# Tuning a nanobody against a DUF2283 protein

The target is a DUF2283 domain-containing protein from Micrococcaceae.

Target sequence: MKMTFDAEVCAAYIQLASEIATVDDSWPLDGFIAGIDDVIVDLNADRNVLGIEILGKYGDGPEIILAAIADGSVANALAAEGFDCPELRGNPDITIQLIN

Starting nanobody, numbered sequentially rather than by an antibody scheme: QVQLQESGGGLVQPGGSLRLSCAASGSISSMYNVGWYRQDPGKGRELVALIYINGYIKYAGSVKGRFTISRDNAKNTVYLEMSSLKPEDTAVYYCNAWAFGEDGNIESFWGQGTQVTVSS

All structures and binding outcomes here are computational predictions, and none has been measured.

## Asn54Thr

Does Asn54Thr raise, lower or preserve predicted binding?

Result: It preserves it, and the starting design remains the current lead.

In the binder's CDR2, Asn54 hydrogen-bonds to target Asp25 and the backbone of Ser26. Threonine gives up the Asp25 bond but still bonds to Ser26 and lies along target Val23, Asp24 and Asp25. Trading one small polar side chain for another seems an even exchange here.

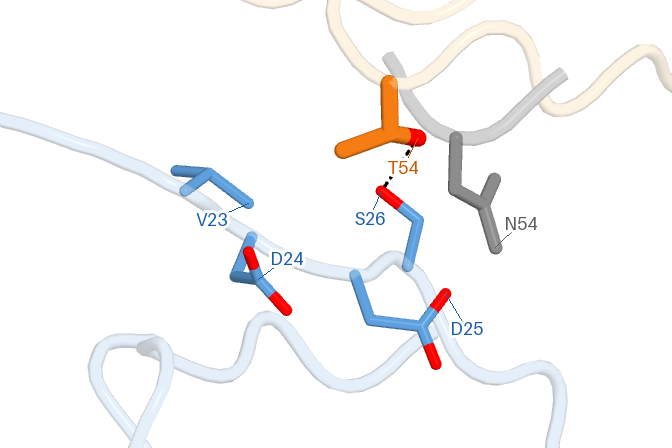
Asn54Thr beside target Val23 to Ser26, with the old side chain gray, the new one orange and target residues blue. These views use one predicted model apiece and draw its polar contacts as dashes; the text goes by what most predictions agree on, which may be fewer bonds.

## Phe100Trp + Gly104Ser

Is Phe100Trp + Gly104Ser expected to bind better or worse than the current lead?

Result: Better. Both CDR3 substitutions are carried forward.

Phe100 rests against the target loop at Glu19 and Ile20. The larger tryptophan also reaches target Gln15, Ala17 and Ala21, hydrogen-bonding to the Ala21 backbone. Ser104 keeps the backbone bond that glycine makes to target Gln15. The wider coverage may help, but neither substitution can be credited alone.

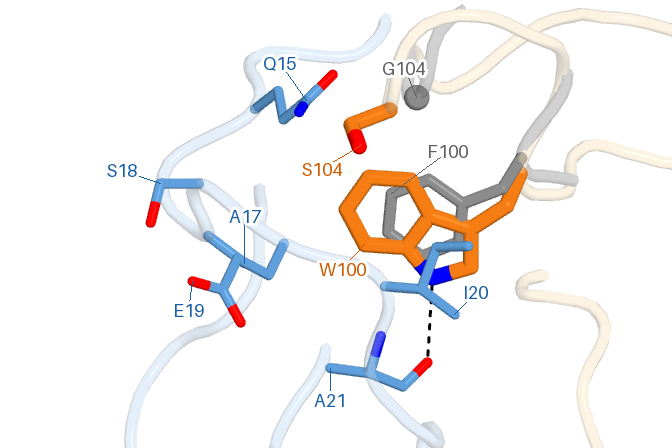
Phe100Trp + Gly104Ser with target Gln15 and Ala17 to Ala21.

## Trp100Leu

Is Trp100Leu predicted to be a poorer binder than the current lead?

Result: Yes, a poorer one.

Where tryptophan spreads across the target loop, leucine only grazes Ile20. The binder's Ser104 and Ile106 also lose their backbone hydrogen bonds to target Gln15, so the cost may extend to how the rest of CDR3 sits.

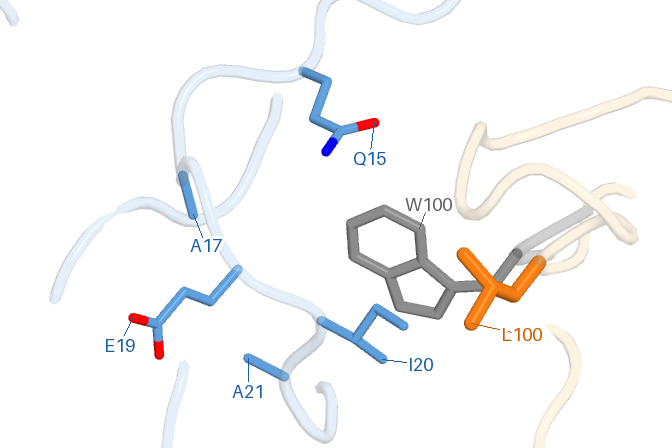
Trp100Leu with target Gln15, Ala17, Glu19, Ile20 and Ala21.

## Trp100Phe + Glu107Leu

Should Trp100Phe + Glu107Leu go into an affinity-maturation round?

Result: No; predicted binding falls sharply.

This design cannot be placed reliably on the target, so there are no new contacts to read. It gives up tryptophan's broad loop contact and the charge of Glu107, a CDR3 residue that only brushes target Gln97. The starting design binds in a defined position with Phe100, which casts suspicion on Leu107 without isolating it.

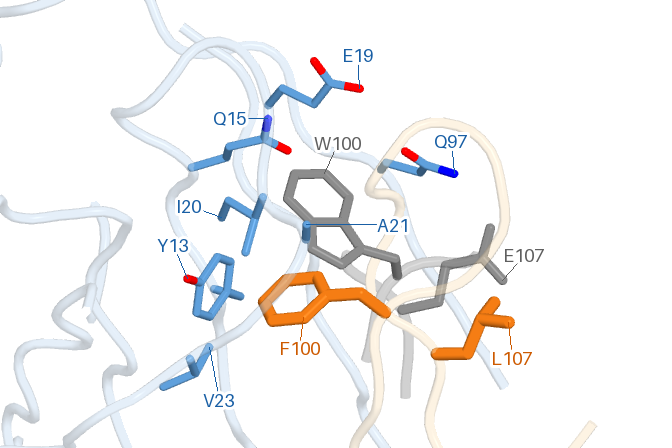
Trp100Phe + Glu107Leu with target Tyr13, Gln15, Glu19 to Ala21, Val23 and Gln97.

## Trp100Ala + Ser108Arg

Consider Trp100Ala + Ser108Arg. What happens to predicted binding?

Result: It stays about the same, and the current lead is kept.

Alanine makes only glancing contact with target Ile20 and Ala21. Further along CDR3, Arg108 replaces serine's hydrogen bond to target Asp6 with a salt bridge and reaches target Ile99. The binder's Tyr32 also shifts from target Tyr13 toward Ala21 and Thr22. These new contacts may offset the missing ring.

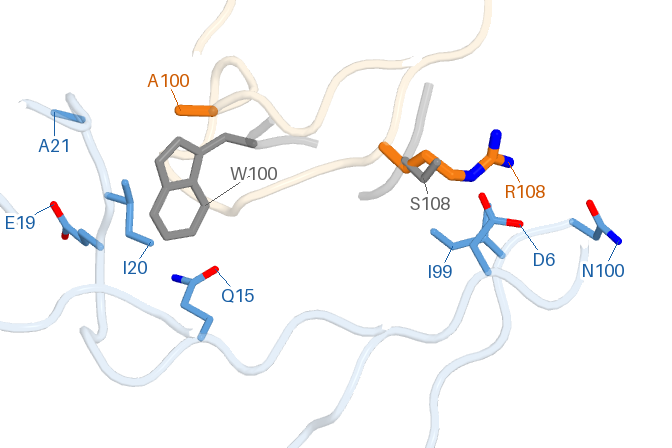
Trp100Ala + Ser108Arg with target Asp6, Gln15, Glu19 to Ala21, Ile99 and Asn100.

## Lys58Asn

Better, worse or a tie: how does Lys58Asn fare in the prediction?

Result: Worse.

Lys58 in CDR2 forms a salt bridge with target Asp38 and leans on target Leu55. Asparagine retains only a hydrogen bond to Asp38. Being shorter and neutral, it probably suits this acidic spot less well than lysine, which supplies both charge and a hydrocarbon stem.

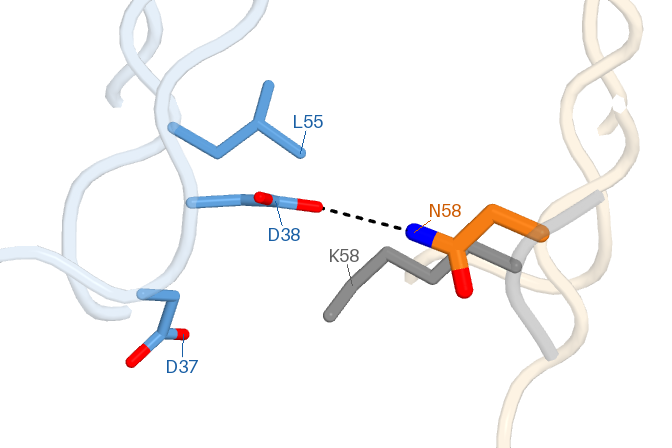
Lys58Asn with target Asp37, Asp38 and Leu55.

## Ile106Leu

Does Ile106Leu raise, lower or preserve modelled binding?

Result: It lowers it greatly.

Ile106 in CDR3 sits against target Tyr13 and Gln15, while its backbone hydrogen-bonds to target Thr4 and Gln15. With leucine, no dependable binding arrangement emerges. The two residues are isomers, but isoleucine branches nearer the backbone and favors an extended conformation, which may matter against these target strands.

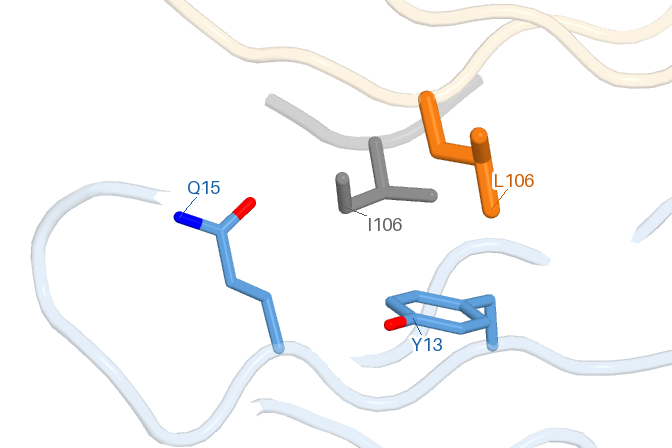
Ile106Leu with target Tyr13 and Gln15.

## Asn54Phe

Would Asn54Phe be expected to bind better or worse than the current lead?

Result: Worse.

Phenylalanine lies over target Val23, Asp24 and Asp25 but loses asparagine's hydrogen bond to the Ser26 backbone. The binder's Tyr32 also leaves target Tyr13. A bulky nonpolar ring is plausibly a poor partner for this mostly polar, acidic stretch.

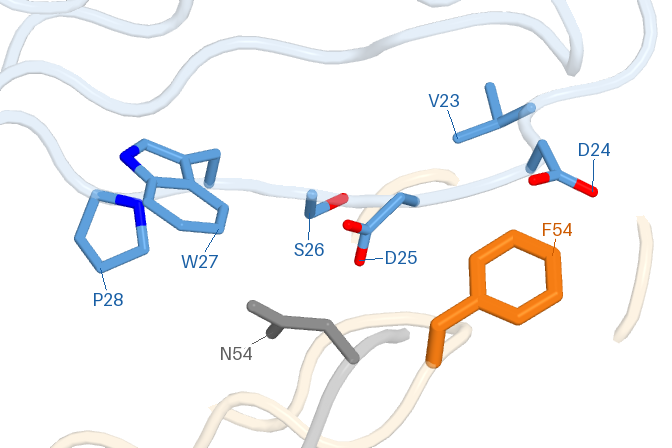
Asn54Phe with target Val23 to Pro28.

## Asn33Arg + Trp100Phe

Is Asn33Arg + Trp100Phe a poorer predicted binder than the current lead?

Result: No, it is a far better one. It becomes the current lead, with Ser104 retained.

In CDR1, arginine turns asparagine's hydrogen bond to target Glu53 into a salt bridge. Phe100 leaves much of the loop that tryptophan covers and settles against target Tyr13, Ile20 and Val23, a hydrophobic setting that suits its ring. The binder's Tyr32 gains hydrogen bonds to target Asp42 and Glu53, and Lys58 gains a salt bridge to target Asp37. Better charge pairing is a likely contributor, though the substitutions arrive together.

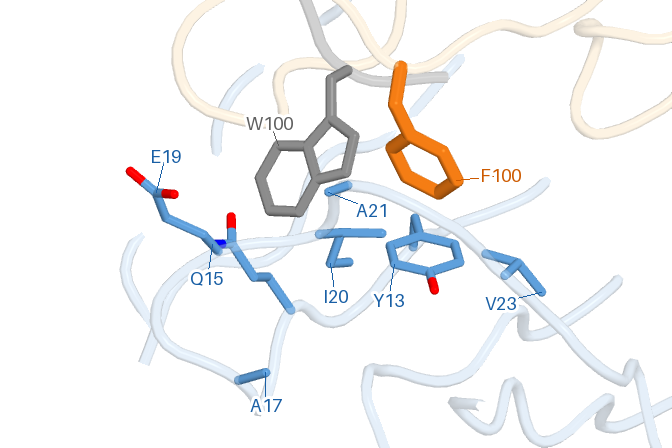
Trp100Phe with target Tyr13, Gln15, Ala17, Glu19 to Ala21 and Val23.

## Asn54Lys

Does Asn54Lys earn a place in affinity maturation?

Result: It is optional; predicted binding seems unaffected, and the current lead stands.

Lysine runs alongside target Asp24 and Asp25 without forming a salt bridge, and asparagine's hydrogen bonds to Asp25 and Ser26 disappear. Those bonds appear dispensable when the replacement is flexible and compatible with an acidic surface.

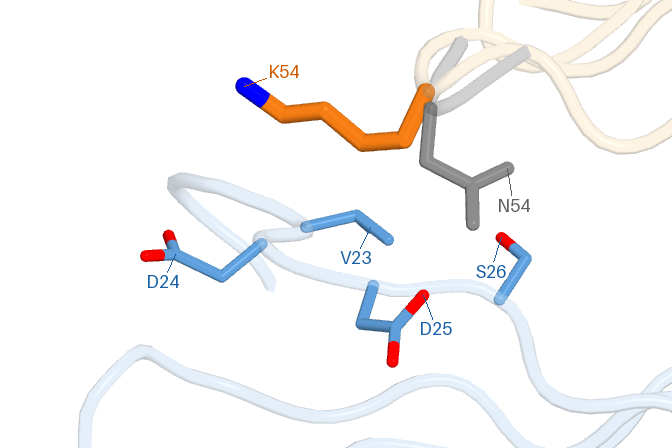
Asn54Lys with target Val23 to Ser26.

## Arg33Ser + Asn54Lys

Take Arg33Ser + Asn54Lys. Does predicted binding rise, fall or hold?

Result: It falls a long way.

Ser33 hydrogen-bonds to target Glu53 but cannot form a salt bridge, and Lys54 touches only target Asp25. The binder also loses Tyr32's bonds to target Asp42 and Glu53, and Lys58's bridge to target Asp37. Since Asn54Lys alone is neutral, the likely cause is the loss of Arg33, which seems to support the polar network around it.

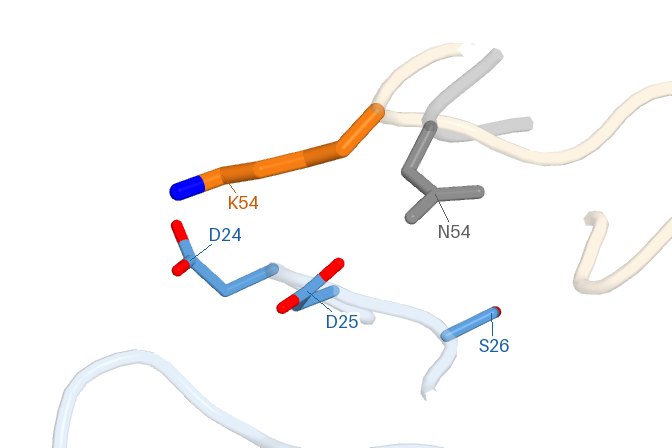
Asn54Lys with target Asp24, Asp25 and Ser26.

## Phe100Met

Is the prediction for Phe100Met better, worse or a tie?

Result: Much worse.

Methionine still meets target Tyr13 and Ile20 but misses Val23. That small change hardly explains so large a drop. A flat, rigid ring may fit beside Tyr13 better than a flexible chain does.

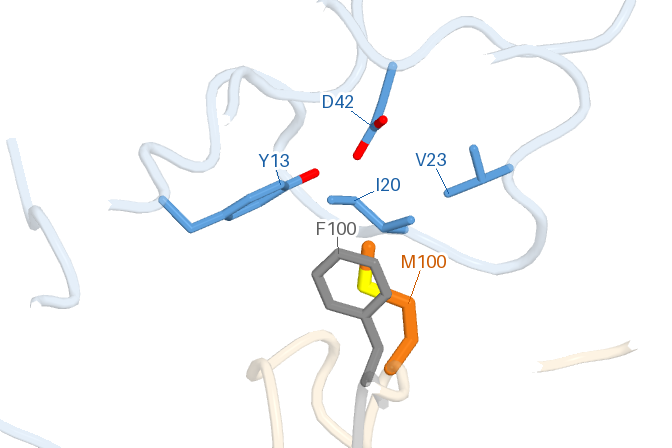
Phe100Met with target Tyr13, Ile20, Val23 and Asp42.

## Asn54Thr with Arg33 in place

On the current lead, does Asn54Thr raise, lower or preserve predicted binding?

Result: It raises it, and Thr54 is carried forward.

Threonine again gives up asparagine's bond to target Asp25, but it touches the whole run from Val23 to Ser26 and hydrogen-bonds to Ser26. The binder's Tyr56 gains contact with target Ser26 and Ile40, while Tyr52 and Ile53 each shed some contact. Threonine's methyl and hydroxyl groups seem well matched to this mixed surface. The same substitution is neutral in the starting design, so its value appears to depend on the rest of the binder.

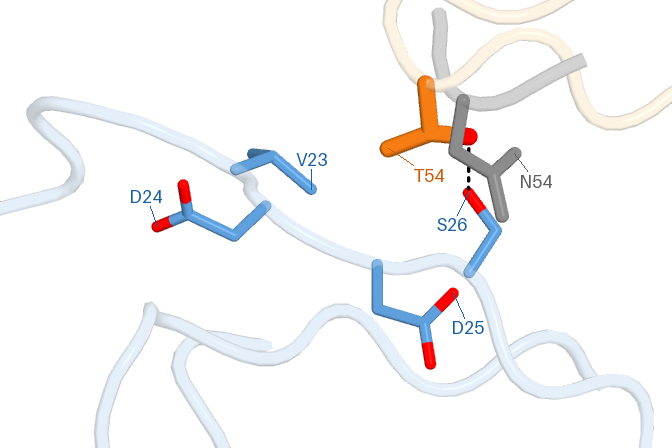
Asn54Thr with target Val23 to Ser26.

## Arg33Lys + Thr54His

Should we expect Arg33Lys + Thr54His to bind better or worse than the current lead?

Result: Worse.

Lys33 keeps the salt bridge to target Glu53. His54 hydrogen-bonds to the target's Val23 backbone but loses Ser26, as does the binder's Tyr56. Another ring at position 54 may be the problem, although lysine could also be an imperfect stand-in for arginine.

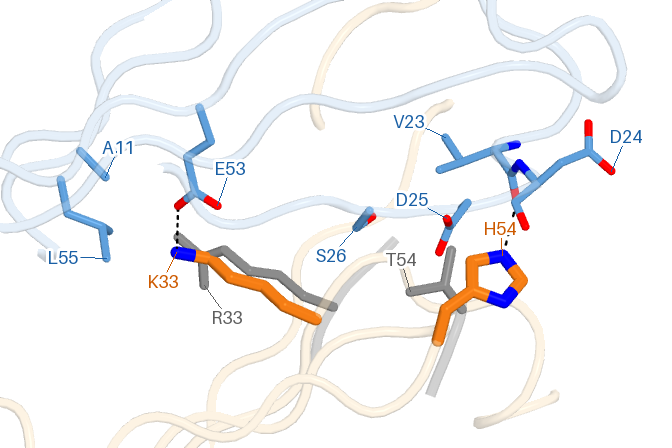
Arg33Lys + Thr54His with target Ala11, Val23 to Ser26, Glu53 and Leu55.

## Arg33Ala + Tyr52Pro

Is Arg33Ala + Tyr52Pro modelled as a poorer binder than the current lead?

Result: Yes, far poorer.

Arg33 forms a salt bridge with target Glu53, while Tyr52 in CDR2 hydrogen-bonds to the same glutamate and rests on target Ile40. After the substitutions, the nanobody docks differently: Ala33 has no lasting contact, and Pro52 lies against target Glu63. Removing both partners of Glu53 probably unseats the interface, and proline may also distort CDR2.

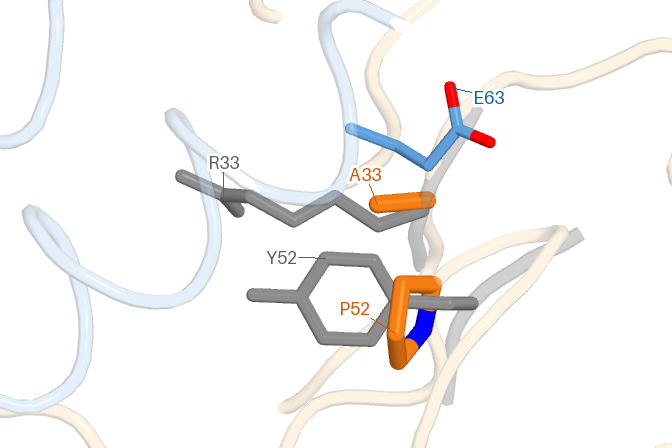
Arg33Ala + Tyr52Pro with target Glu63, the previous binder superposed on this design's position.

## Thr54Asn + Phe100Tyr

Is Thr54Asn + Phe100Tyr worth taking into affinity maturation?

Result: No; it is predicted to weaken binding.

Asn54 hydrogen-bonds to target Asp25 and Ser26 but loses threonine's contact with Val23. Tyr100 touches target Tyr13 and Ile20 just as phenylalanine does, with no new bond from its hydroxyl. The binder's Arg45 also loses its salt bridge to target Glu8. Undoing the helpful Thr54 could account for the drop, so tyrosine's own effect is unclear.

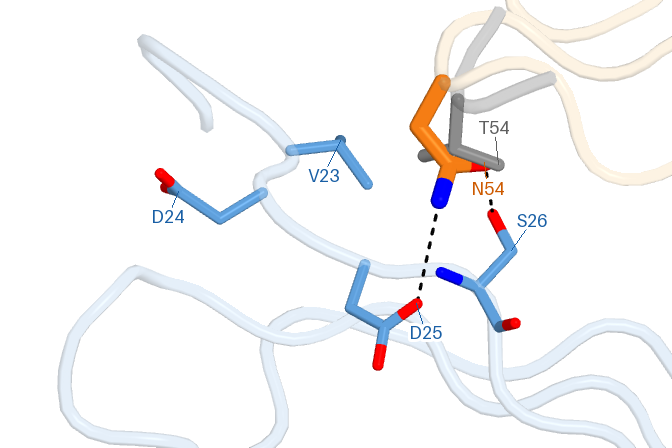
Thr54Asn with target Val23 to Ser26.

## Ser108Gly

Consider Ser108Gly. Is predicted binding raised, lowered or preserved?

Result: It is preserved, and the current lead keeps Ser108.

Serine hydrogen-bonds to target Asp6 and Asn100, whereas glycine only skims target Ile99. Nearby, the binder's Trp98 trades contacts with target Asp6 and Val9 for Ala12 and Ile99. Either the serine's bonds contribute little or this rearrangement makes up for them.

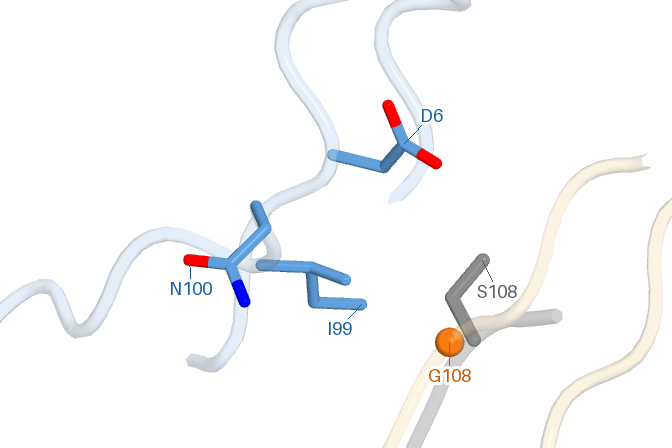
Ser108Gly with target Asp6, Ile99 and Asn100.

## Ile106Pro + Ser108His

Which label fits the prediction for Ile106Pro + Ser108His: better, worse or tie?

Result: Worse.

Pro106 keeps isoleucine's contacts with target Thr4 and Ile99 but loses Tyr13. His108 bonds to target Asp6 but, unlike serine, not to Asn100. The binder's Tyr32 also loses target Tyr13. Position 108 tolerates glycine while position 106 rejects even leucine, so proline is the likelier culprit, though it is not tested alone.

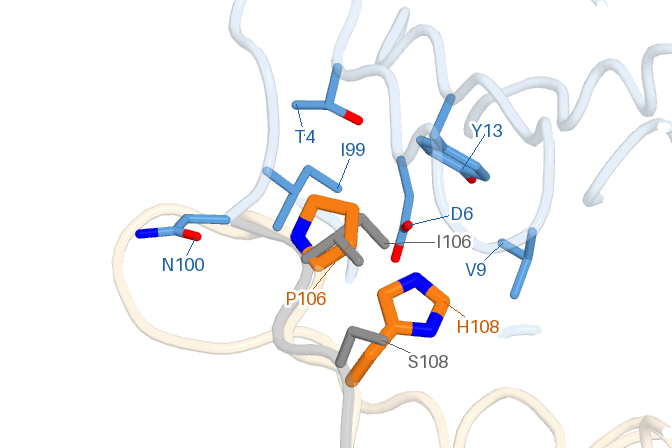
Ile106Pro + Ser108His with target Thr4, Asp6, Val9, Tyr13, Ile99 and Asn100.

## Thr54Tyr + Tyr56Ile

Does Thr54Tyr + Tyr56Ile raise, lower or preserve computed binding?

Result: It lowers it substantially.

Tyr54 bonds to the target's Val23 backbone and loses threonine's hold on Ser26. Ile56 retains tyrosine's contacts with target Ser26, Pro28 and Ile40 and adds Trp27, while the binder's Lys58 loses target Leu55. These modest shifts do not explain the size of the drop, though it fits the pattern of rings faring poorly at position 54.

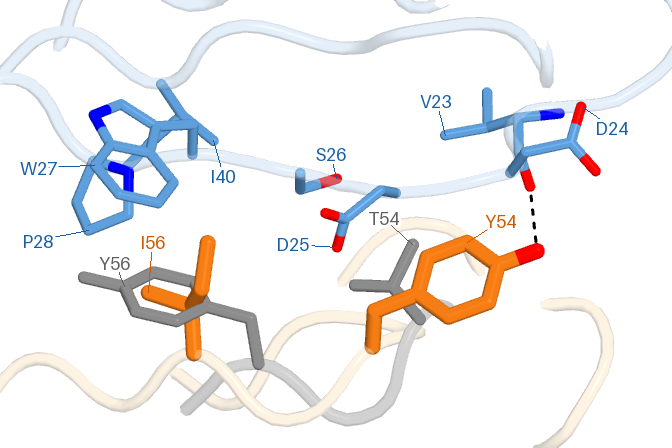
Thr54Tyr + Tyr56Ile with target Val23 to Pro28 and Ile40.

## The best design

The best design is the starting nanobody with Asn33Arg + Asn54Thr + Gly104Ser. It is predicted to bind far better than the start, with a confidently modelled interface. Its Ser104 hydrogen-bonds to the backbone of target Ile20, but that substitution's own contribution is never isolated.

Final sequence: QVQLQESGGGLVQPGGSLRLSCAASGSISSMYRVGWYRQDPGKGRELVALIYITGYIKYAGSVKGRFTISRDNAKNTVYLEMSSLKPEDTAVYYCNAWAFGEDSNIESFWGQGTQVTVSS

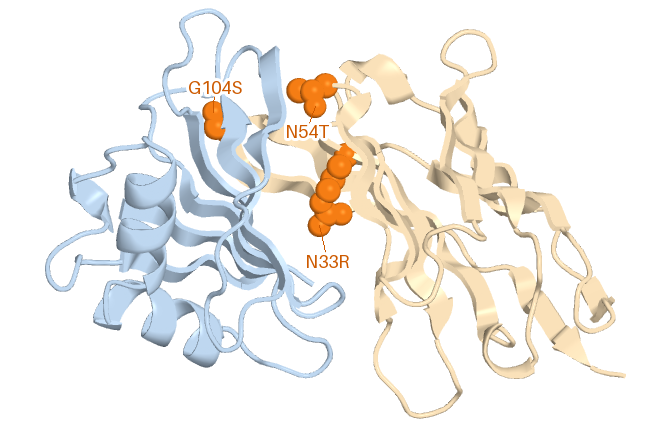
The whole final complex, with the target pale blue, the binder pale orange and side chains that differ from the start as orange spheres.

## What this target wants

The predictions favor positive charge placed directly against the target's acidic strands: Arg33 at target Glu53, and Lys58 at target Asp37 and Asp38. The binder's Tyr32 and Tyr52 complete this network by hydrogen-bonding to target Asp42 and Glu53, respectively.

Around target Tyr13, they favor specific hydrophobic shapes, with phenylalanine at binder position 100 and isoleucine at 106. The binder's Trp98 also lies here, and framework residues Tyr37, Arg45 and Trp110 meet target Glu8 and Val9, though none of these is varied.

Along target Val23 to Ser26, the preferred partner is a compact, polar threonine at binder position 54. Position 108 appears more forgiving.

The predictions argue against rings at 54, a neutral residue at 33, asparagine at 58, and leucine at 106. At 100, methionine and leucine both fall short of the aromatic residues they replace. Proline at 52 or 106 and leucine at 107 also warrant caution, although each appears only alongside another substitution.